# Minibinder substitutions against the copper chaperone PCu(A)C

The target is the copper chaperone PCu(A)C from Aureimonas.

Target sequence: MIRITLAARRGATALVLACATLAAASMTAEAHEFKVGSIGIEHPWSRATPPGARTGAGYLALSNSGTETDRLVSAASPMAEKVEVHEMTIVDGVMNMSQVAGGIEIPAGGEAALAPGGFHLMLVGIKEPFKQGDMVPVTLTFEKAGSVEVELDVGSMGAKEPAHDHGTADPAHAH

Starting binder sequence: SSEEYLKEALKLLEKLKKFKEKKENGEEPTKEEDEDVEAITEIAAMNVMYENGGTAQFNMRKDLEEIIEVFKKIFKGE

Co-folded model of the target and the binder:
Amino acid sequence: MIRITLAARRGATALVLACATLAAASMTAEAHEFKVGSIGIEHPWSRATPPGARTGAGYLALSNSGTETDRLVSAASPMAEKVEVHEMTIVDGVMNMSQVAGGIEIPAGGEAALAPGGFHLMLVGIKEPFKQGDMVPVTLTFEKAGSVEVELDVGSMGAKEPAHDHGTADPAHAH
Amino acid sequence: SSEEYLKEALKLLEKLKKFKEKKENGEEPTKEEDEDVEAITEIAAMNVMYENGGTAQFNMRKDLEEIIEVFKKIFKGE
């Protein structure tokens, strides 16, 4: 029996309400930040997949608060046959996409981004479509910090940034 | 919902077709339109890499019809 003792402590109303509010807010945003060693991982997200797609994308921001450079060396997910690190480049309107065999460096005290138009996780051979609102588990492995499981928050199919909308007339789709 | 998911795919296809028409009329795309085409091209490229392995390359101005056809194949589920 887990009693909600926070609710029973109404005598410290201002502090209790603030704590309860923070706890409630964190439940809906709990997938936005993960940490392993000196590596922070923020806003892991994906796009919904088109019908019939056999690949999914993964995006996230990495920070390194440590004094040594680290490297994202591999990833895996139970929802895909494999997960690879890929890079997209665009030069004079020509897009090239290729696998990044060496992974992604995160400089000491620095940052690295996996974002549309740059580095990304490619979930290869996805076992079922990604739908908006899904959470896709991915294990990231860093050379120094070790491994951590994160969840990609699946947004709309055309998403360019982490977003989780209710499906009202989406402003992005109105244009 | 599955219905919203399909609607979203069809809206992306419409954006790509409108971008193609705009280019054919000699109009300059907006930054937002370029970013939309980049996102759709990324989806197409990942599908090509899944099927063929290796690398994928698209000229987003010259290969626009090919990008459209790849995108259609992804969700042509008859």
């Amino acid at each position: 029996m887990i009693r909600i003792t926070l609710a029973a402590r109404r005598g410290a109303t201002a502090l209790v309400l603030a704590c309860a509010t923070l706890a409630a807010a964190s439940m809906t945003a709990e997938a936005h930040e993960f940490k392993v060693g000196s590596i922070g991982i923020e806003h892991p997200w994906s796009r919904a997949t088109p019908p019939g797609a056999r690949t999914g994308a993964g995006y996230l921001a990495l920070s390194n608060s440590g004094t040594e450079t680290d490297r994202l060396v591999s990833a895996a997910s139970p929802m895909a046959e494999k997960v690879e690190v890929h890079e997209m480049t665009i030069v004079d309107g020509v897009m090239n996409m290729s696998q990044v065999a060496g992974g992604i460096e995160i400089p000491a005290g620095g940052e690295a981004a996996l974002a549309p138009g740059g580095f990304h996780l490619m979930l290869v051979g996805i076992k079922e479509p990604f739908k908006q609102g899904d959470m896709v588990p991915v294990t990231l492995t860093f050379e120094k910090a070790g491994s951590v499981e994160v969840e990609l928050d699946v947004g709309s199919m055309g998403a360019k940034e982490p977003a989780h909308d209710h499906g009202t007339a989406d402003p992005a789709h109105a244009h | 919902s599955s219905e919203e998911y399909l609607k979203e795919a069809l809206k992306l296809l419409e954006k790509l077709k409108k971008f193609k028409e705009k280019k054919e009329n000699g109009e300059e795309p907006t930054k937002e339109e370029d970013e939309d085409v980049e996102a759709i091209t990324e989806i197409a490229a990942m599908n090509v890499m899944y099927e063929n392995g290796g690398t994928a390359q698209f000229n987003m101005r010259k290969d626009l019809e090919e990008i459209i056809e790849v995108f259609k194949k992804i969700f042509k589920g008859e």

All structures and binding changes are computed by a model that assesses each variant's interface; none is measured.

Round 1. Ala39Ile increases predicted affinity over the starting design. In the binder's second helix, alanine only grazes the target's Arg47, whereas isoleucine lies against Arg47, Gly158 and Lys160. The larger side chain probably fills space beside the hydrocarbon stems of the two basic residues. This variant becomes the reference, the best design so far, on which subsequent substitutions are made and judged.

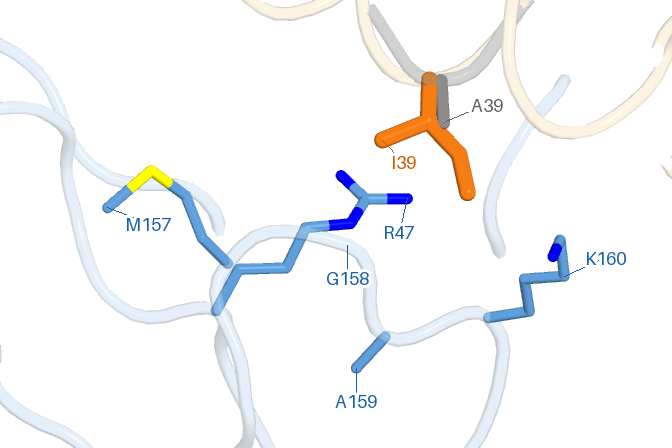
Ala39Ile, with the old side chain in gray, the new one in orange, and target residues including Arg47, Gly158 and Lys160 in blue. The close-ups each come from a single predicted structure, whose polar contacts are dashed; some don't hold up in repeat predictions, and the text doesn't count them.

Round 2. Leu12Asn is expected to reduce affinity, so the reference stands. Leucine in the binder's first helix rests against the target's Met157, which asparagine hardly reaches. Binder Glu8 also loses its hydrogen bond to the Met157 backbone. A nonpolar partner seems to suit this methionine better.

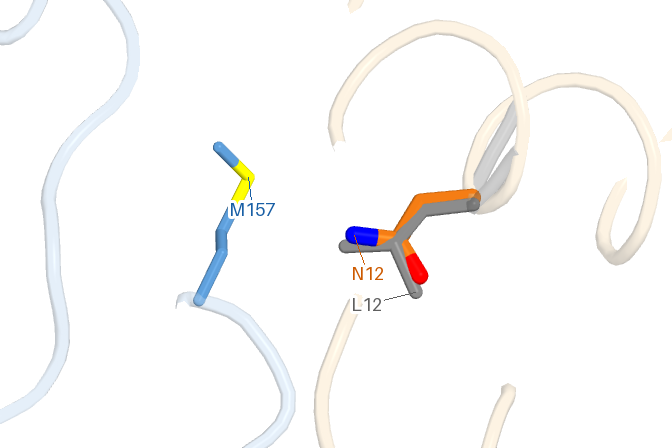
Leu12Asn beside target Met157, with the old binder superimposed on the new pose.

Round 3. With Ile39Gln, the design is less likely to bind, by the model. Glutamine keeps isoleucine's target neighbors and adds hydrogen bonds to the backbone of Gly158 and Ala159, while binder Ile43 loses touch with target Pro50. The new bonds may not repay the cost of taking an amide out of water. Isoleucine stays.

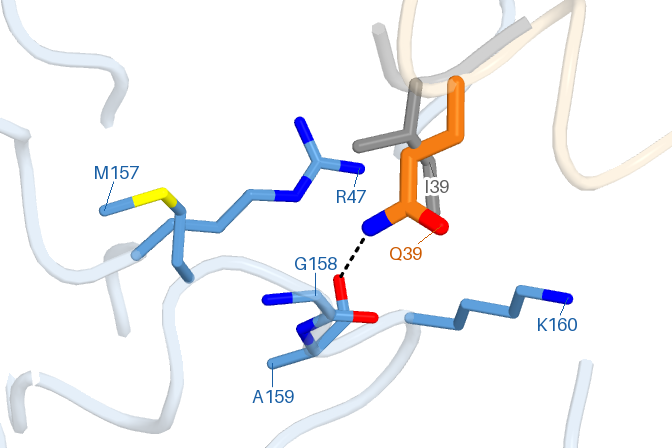
Ile39Gln with target Arg47, Gly158, Ala159 and Lys160.

Round 4. Ala45Tyr sharply decreases predicted affinity and is dropped. Alanine in the second helix sits against the target's Met95 and Met97. Tyrosine also reaches Asn96 and hydrogen-bonds to the Met97 backbone, but binder Ala56 loses its own backbone bond to Met97, and binder Met49 parts from target Met97 and Ser98. The bulky ring likely disrupts the pairing between binder and target strands.

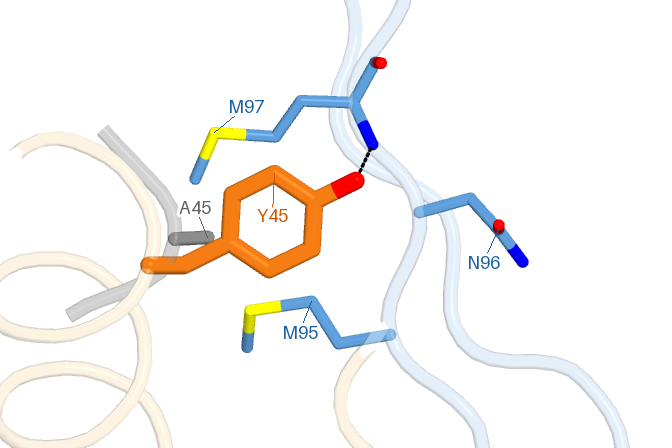
Ala45Tyr beside target Met95, Asn96 and Met97.

Round 5. Predicted affinity decreases with Glu38Val, and glutamate is retained. Either side chain at this second-helix position touches the target's Ile90. With valine, however, binder Ile39 loses target Gly158 and Lys160 and meets Pro116 instead, which suggests that the helix settles into a less favorable position.

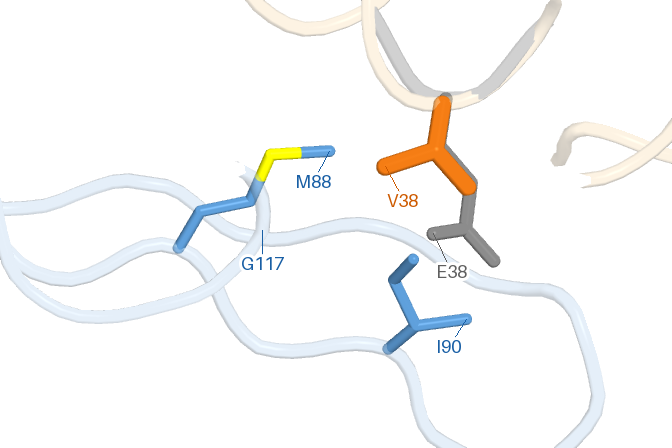
Glu38Val near target Met88, Ile90 and Gly117, with the old binder overlaid on the new pose.

Round 6. Ile39His makes binding less likely, by the model, and is set aside. Histidine hydrogen-bonds to the target's Arg47 and still meets Gly158, but gives up isoleucine's contact with Lys160. As with glutamine, an added polar bond appears to be a poor trade for a nonpolar fit.

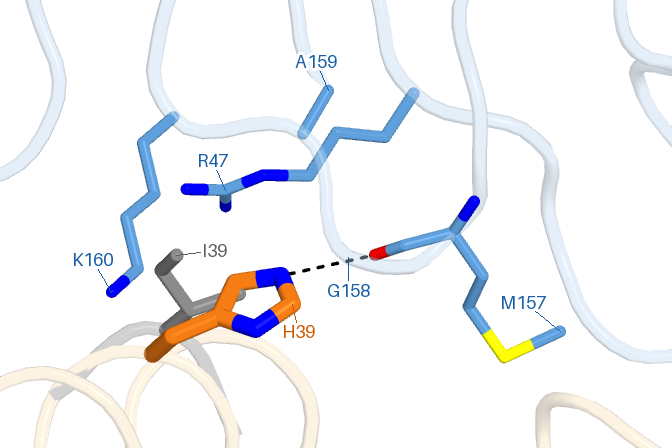
Ile39His among target Arg47, Gly158 and Lys160.

Round 7. Met46Pro leaves predicted affinity about the same, and the reference keeps methionine. Both residues touch the target's Met97 and Met122 from the second helix, with proline exchanging Ala57 for Thr55. Binder Tyr50 loses target Arg54 and Thr55 but gains a hydrogen bond to Glu84. Proline usually strains a helix, and the contacts do not clearly explain why it is tolerated.

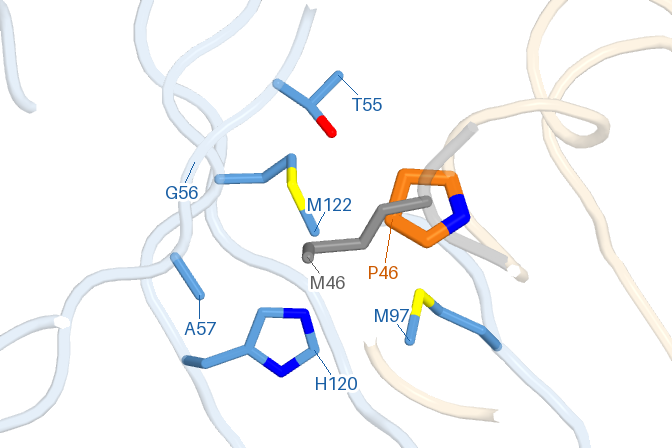
Met46Pro with target Thr55, Ala57, Met97 and Met122.

Round 8. Ile74Arg is expected to reduce affinity and is not carried forward. Isoleucine in the binder's third helix covers Pro50 and Ala53 of a target loop, while arginine keeps only Pro50. A long, charged side chain is probably a poor match for this small nonpolar patch.

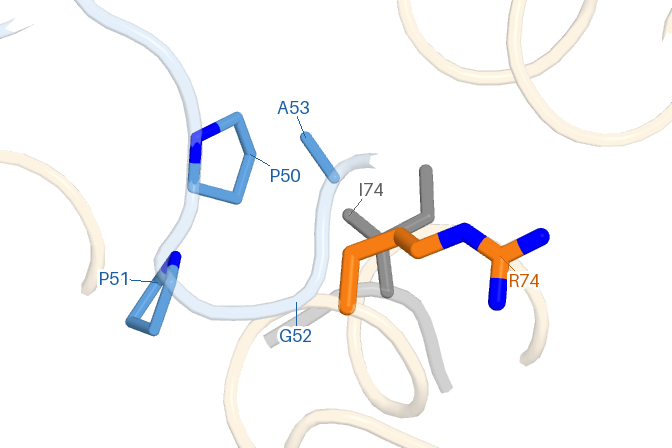
Ile74Arg beside the target segment from Pro50 to Ala53.

Round 9. With Ala56Thr, the design is about as likely to bind, by the model, so alanine remains. This residue in the binder's strand makes a backbone-to-backbone hydrogen bond with the target's Met97 in both versions. A main-chain contact plausibly leaves some freedom in the choice of side chain.

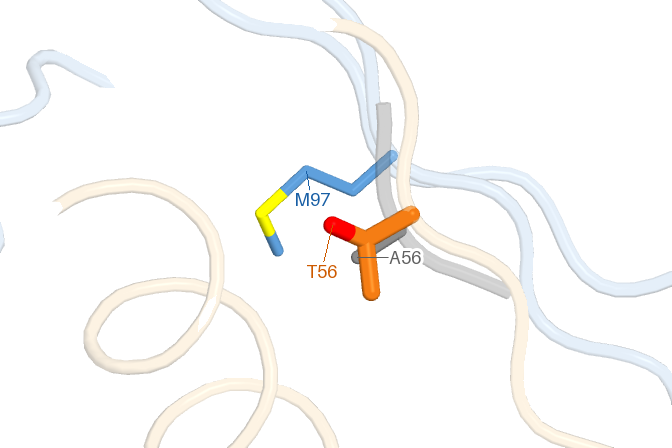
Ala56Thr next to target Met97.

Round 10. Glu35Ile decreases predicted affinity, leaving the reference unchanged. Both residues contact the target's Lys160 from the second helix, and nothing is lost elsewhere, so the contacts alone do not explain the decline. Removing a negative charge near the lysine may be responsible, although Glu35 forms no modelled salt bridge with it.

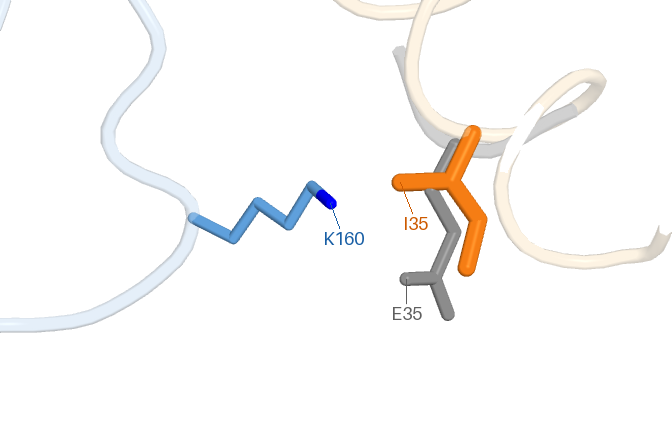
Glu35Ile next to target Lys160.

Round 11. Phe75Ile is expected to enhance affinity, and the variant becomes the reference. Phenylalanine in the third helix leans on the target's Pro51, whereas isoleucine only brushes Pro50, Pro51 and Gly52. No substantial new contact accounts for the gain, though a smaller side chain may accommodate the target loop more easily.

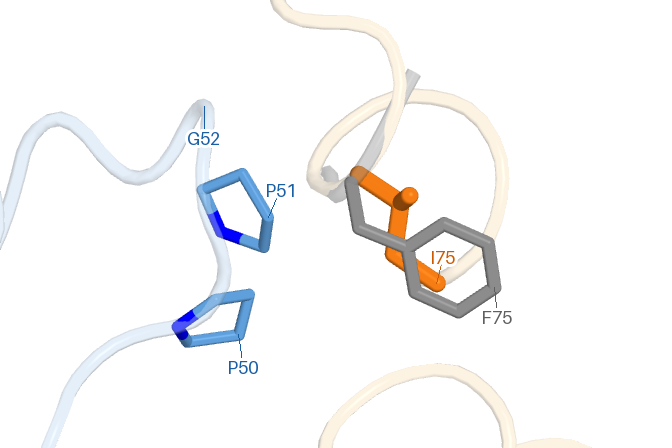
Phe75Ile with target Pro50, Pro51 and Gly52.

Round 12. Predicted affinity is essentially unchanged by Ala45Ile, which is not kept. Alanine in the current reference touches the target's Met97. Isoleucine adds Met95, but binder Gln57 loses its hydrogen bond to target Asn96, and the effects may cancel. The site apparently has room for a branched aliphatic residue, though not for tyrosine.

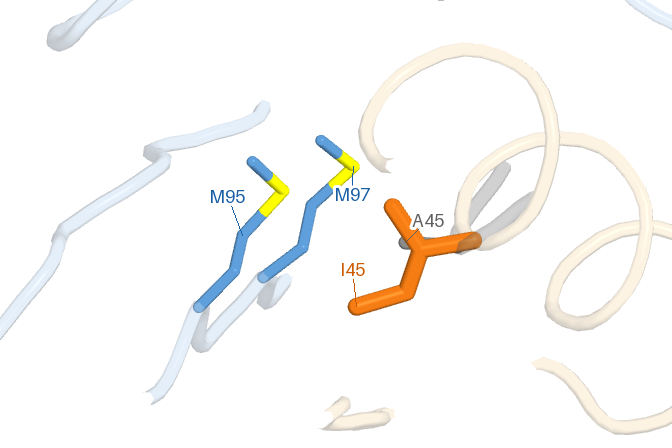
Ala45Ile beside target Met95 and Met97.

Round 13. Tyr5Asn makes the design more likely to bind, by the model, and joins the reference. Tyrosine in the first helix lies against the target's Pro51, Pro129 and Met157. Asparagine retains Met157 and trades the proline contacts for hydrogen bonds to the backbone of target Thr49 and Phe130. Its amide, which can both donate and accept such bonds, seems well matched to the main-chain groups there.

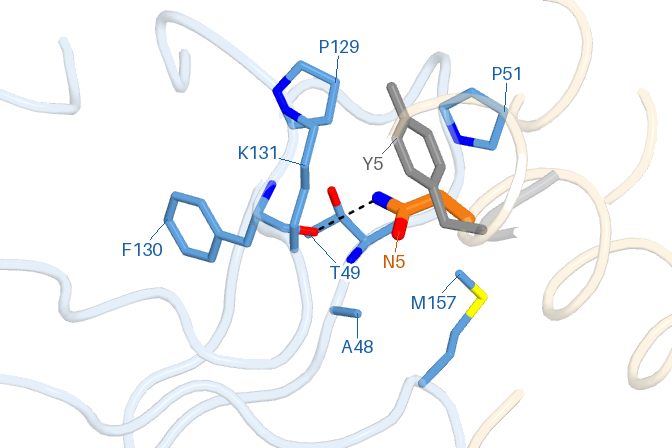
Tyr5Asn among target Thr49, Pro51, Pro129, Phe130 and Met157.

Round 14. Asn5Gln is expected to have little effect on affinity, and asparagine stays. Glutamine preserves the hydrogen bonds to the target's Thr49 and Phe130 while touching Lys131 in place of Met157. This suggests that the amide matters more than the exact length of the side chain.

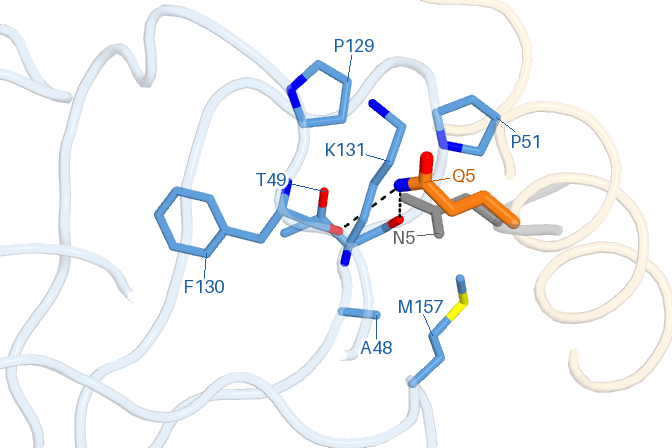
Asn5Gln among target Thr49, Phe130, Lys131 and Met157.

Round 15. Ile39Val holds predicted affinity about level, so the reference keeps isoleucine. Valine reaches the same target residues, Arg47, Gly158 and Lys160. Set beside the results for alanine, glutamine and histidine, this points to a preference for a branched, nonpolar side chain.

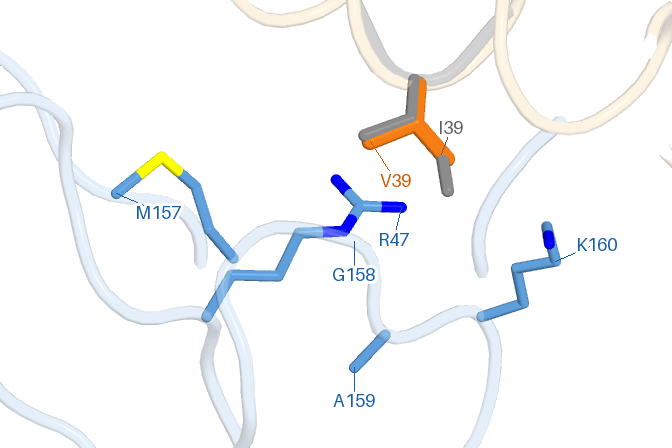
Ile39Val with target Arg47, Gly158 and Lys160.

The best design overall is Tyr5Asn + Ala39Ile + Phe75Ile, which the model finds far more likely to bind than the starting design.

Final binder sequence: SSEENLKEALKLLEKLKKFKEKKENGEEPTKEEDEDVEIITEIAAMNVMYENGGTAQFNMRKDLEEIIEVFKKIIKGE

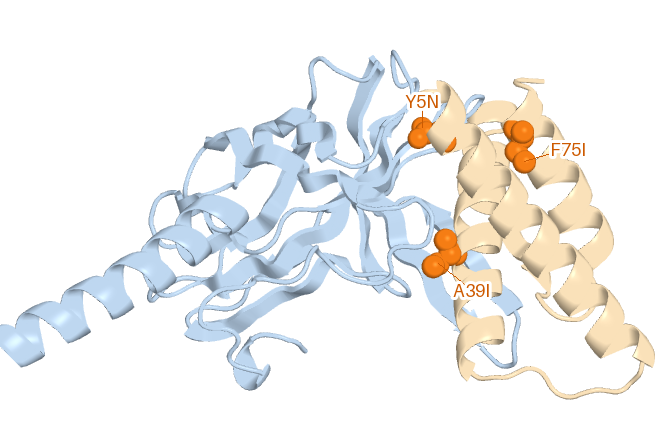
The final complex, with the target in pale blue, the binder in pale orange and the side chains of Tyr5Asn + Ala39Ile + Phe75Ile as orange spheres.

Against this target, the predictions favor a binder whose second helix carries much of the interface, with isoleucine or valine at position 39 against target Arg47, Gly158 and Lys160. In the same helix, binder Asp36 and Glu42 form salt bridges with target Lys160 and Arg47, respectively, although no round tests them. Alongside, binder Ala56, Phe58 and Met60 bond through their backbones to target Met97, Met95 and Gly93. Alanine or isoleucine at binder position 45 is compatible with that pairing.

On the other helices, the predictions favor an amide at position 5 to reach the backbone of target Thr49 and Phe130, and leucine at 12 against target Met157. Beside the target's Pro50 loop, they favor isoleucine at 74, and isoleucine over phenylalanine at 75.

The binder substitution most clearly disfavored is tyrosine at 45. The predictions also argue against the polar or charged residues tried at 12, 39 and 74, even where they add hydrogen bonds, and against replacing Glu35 or Glu38 with a branched nonpolar residue.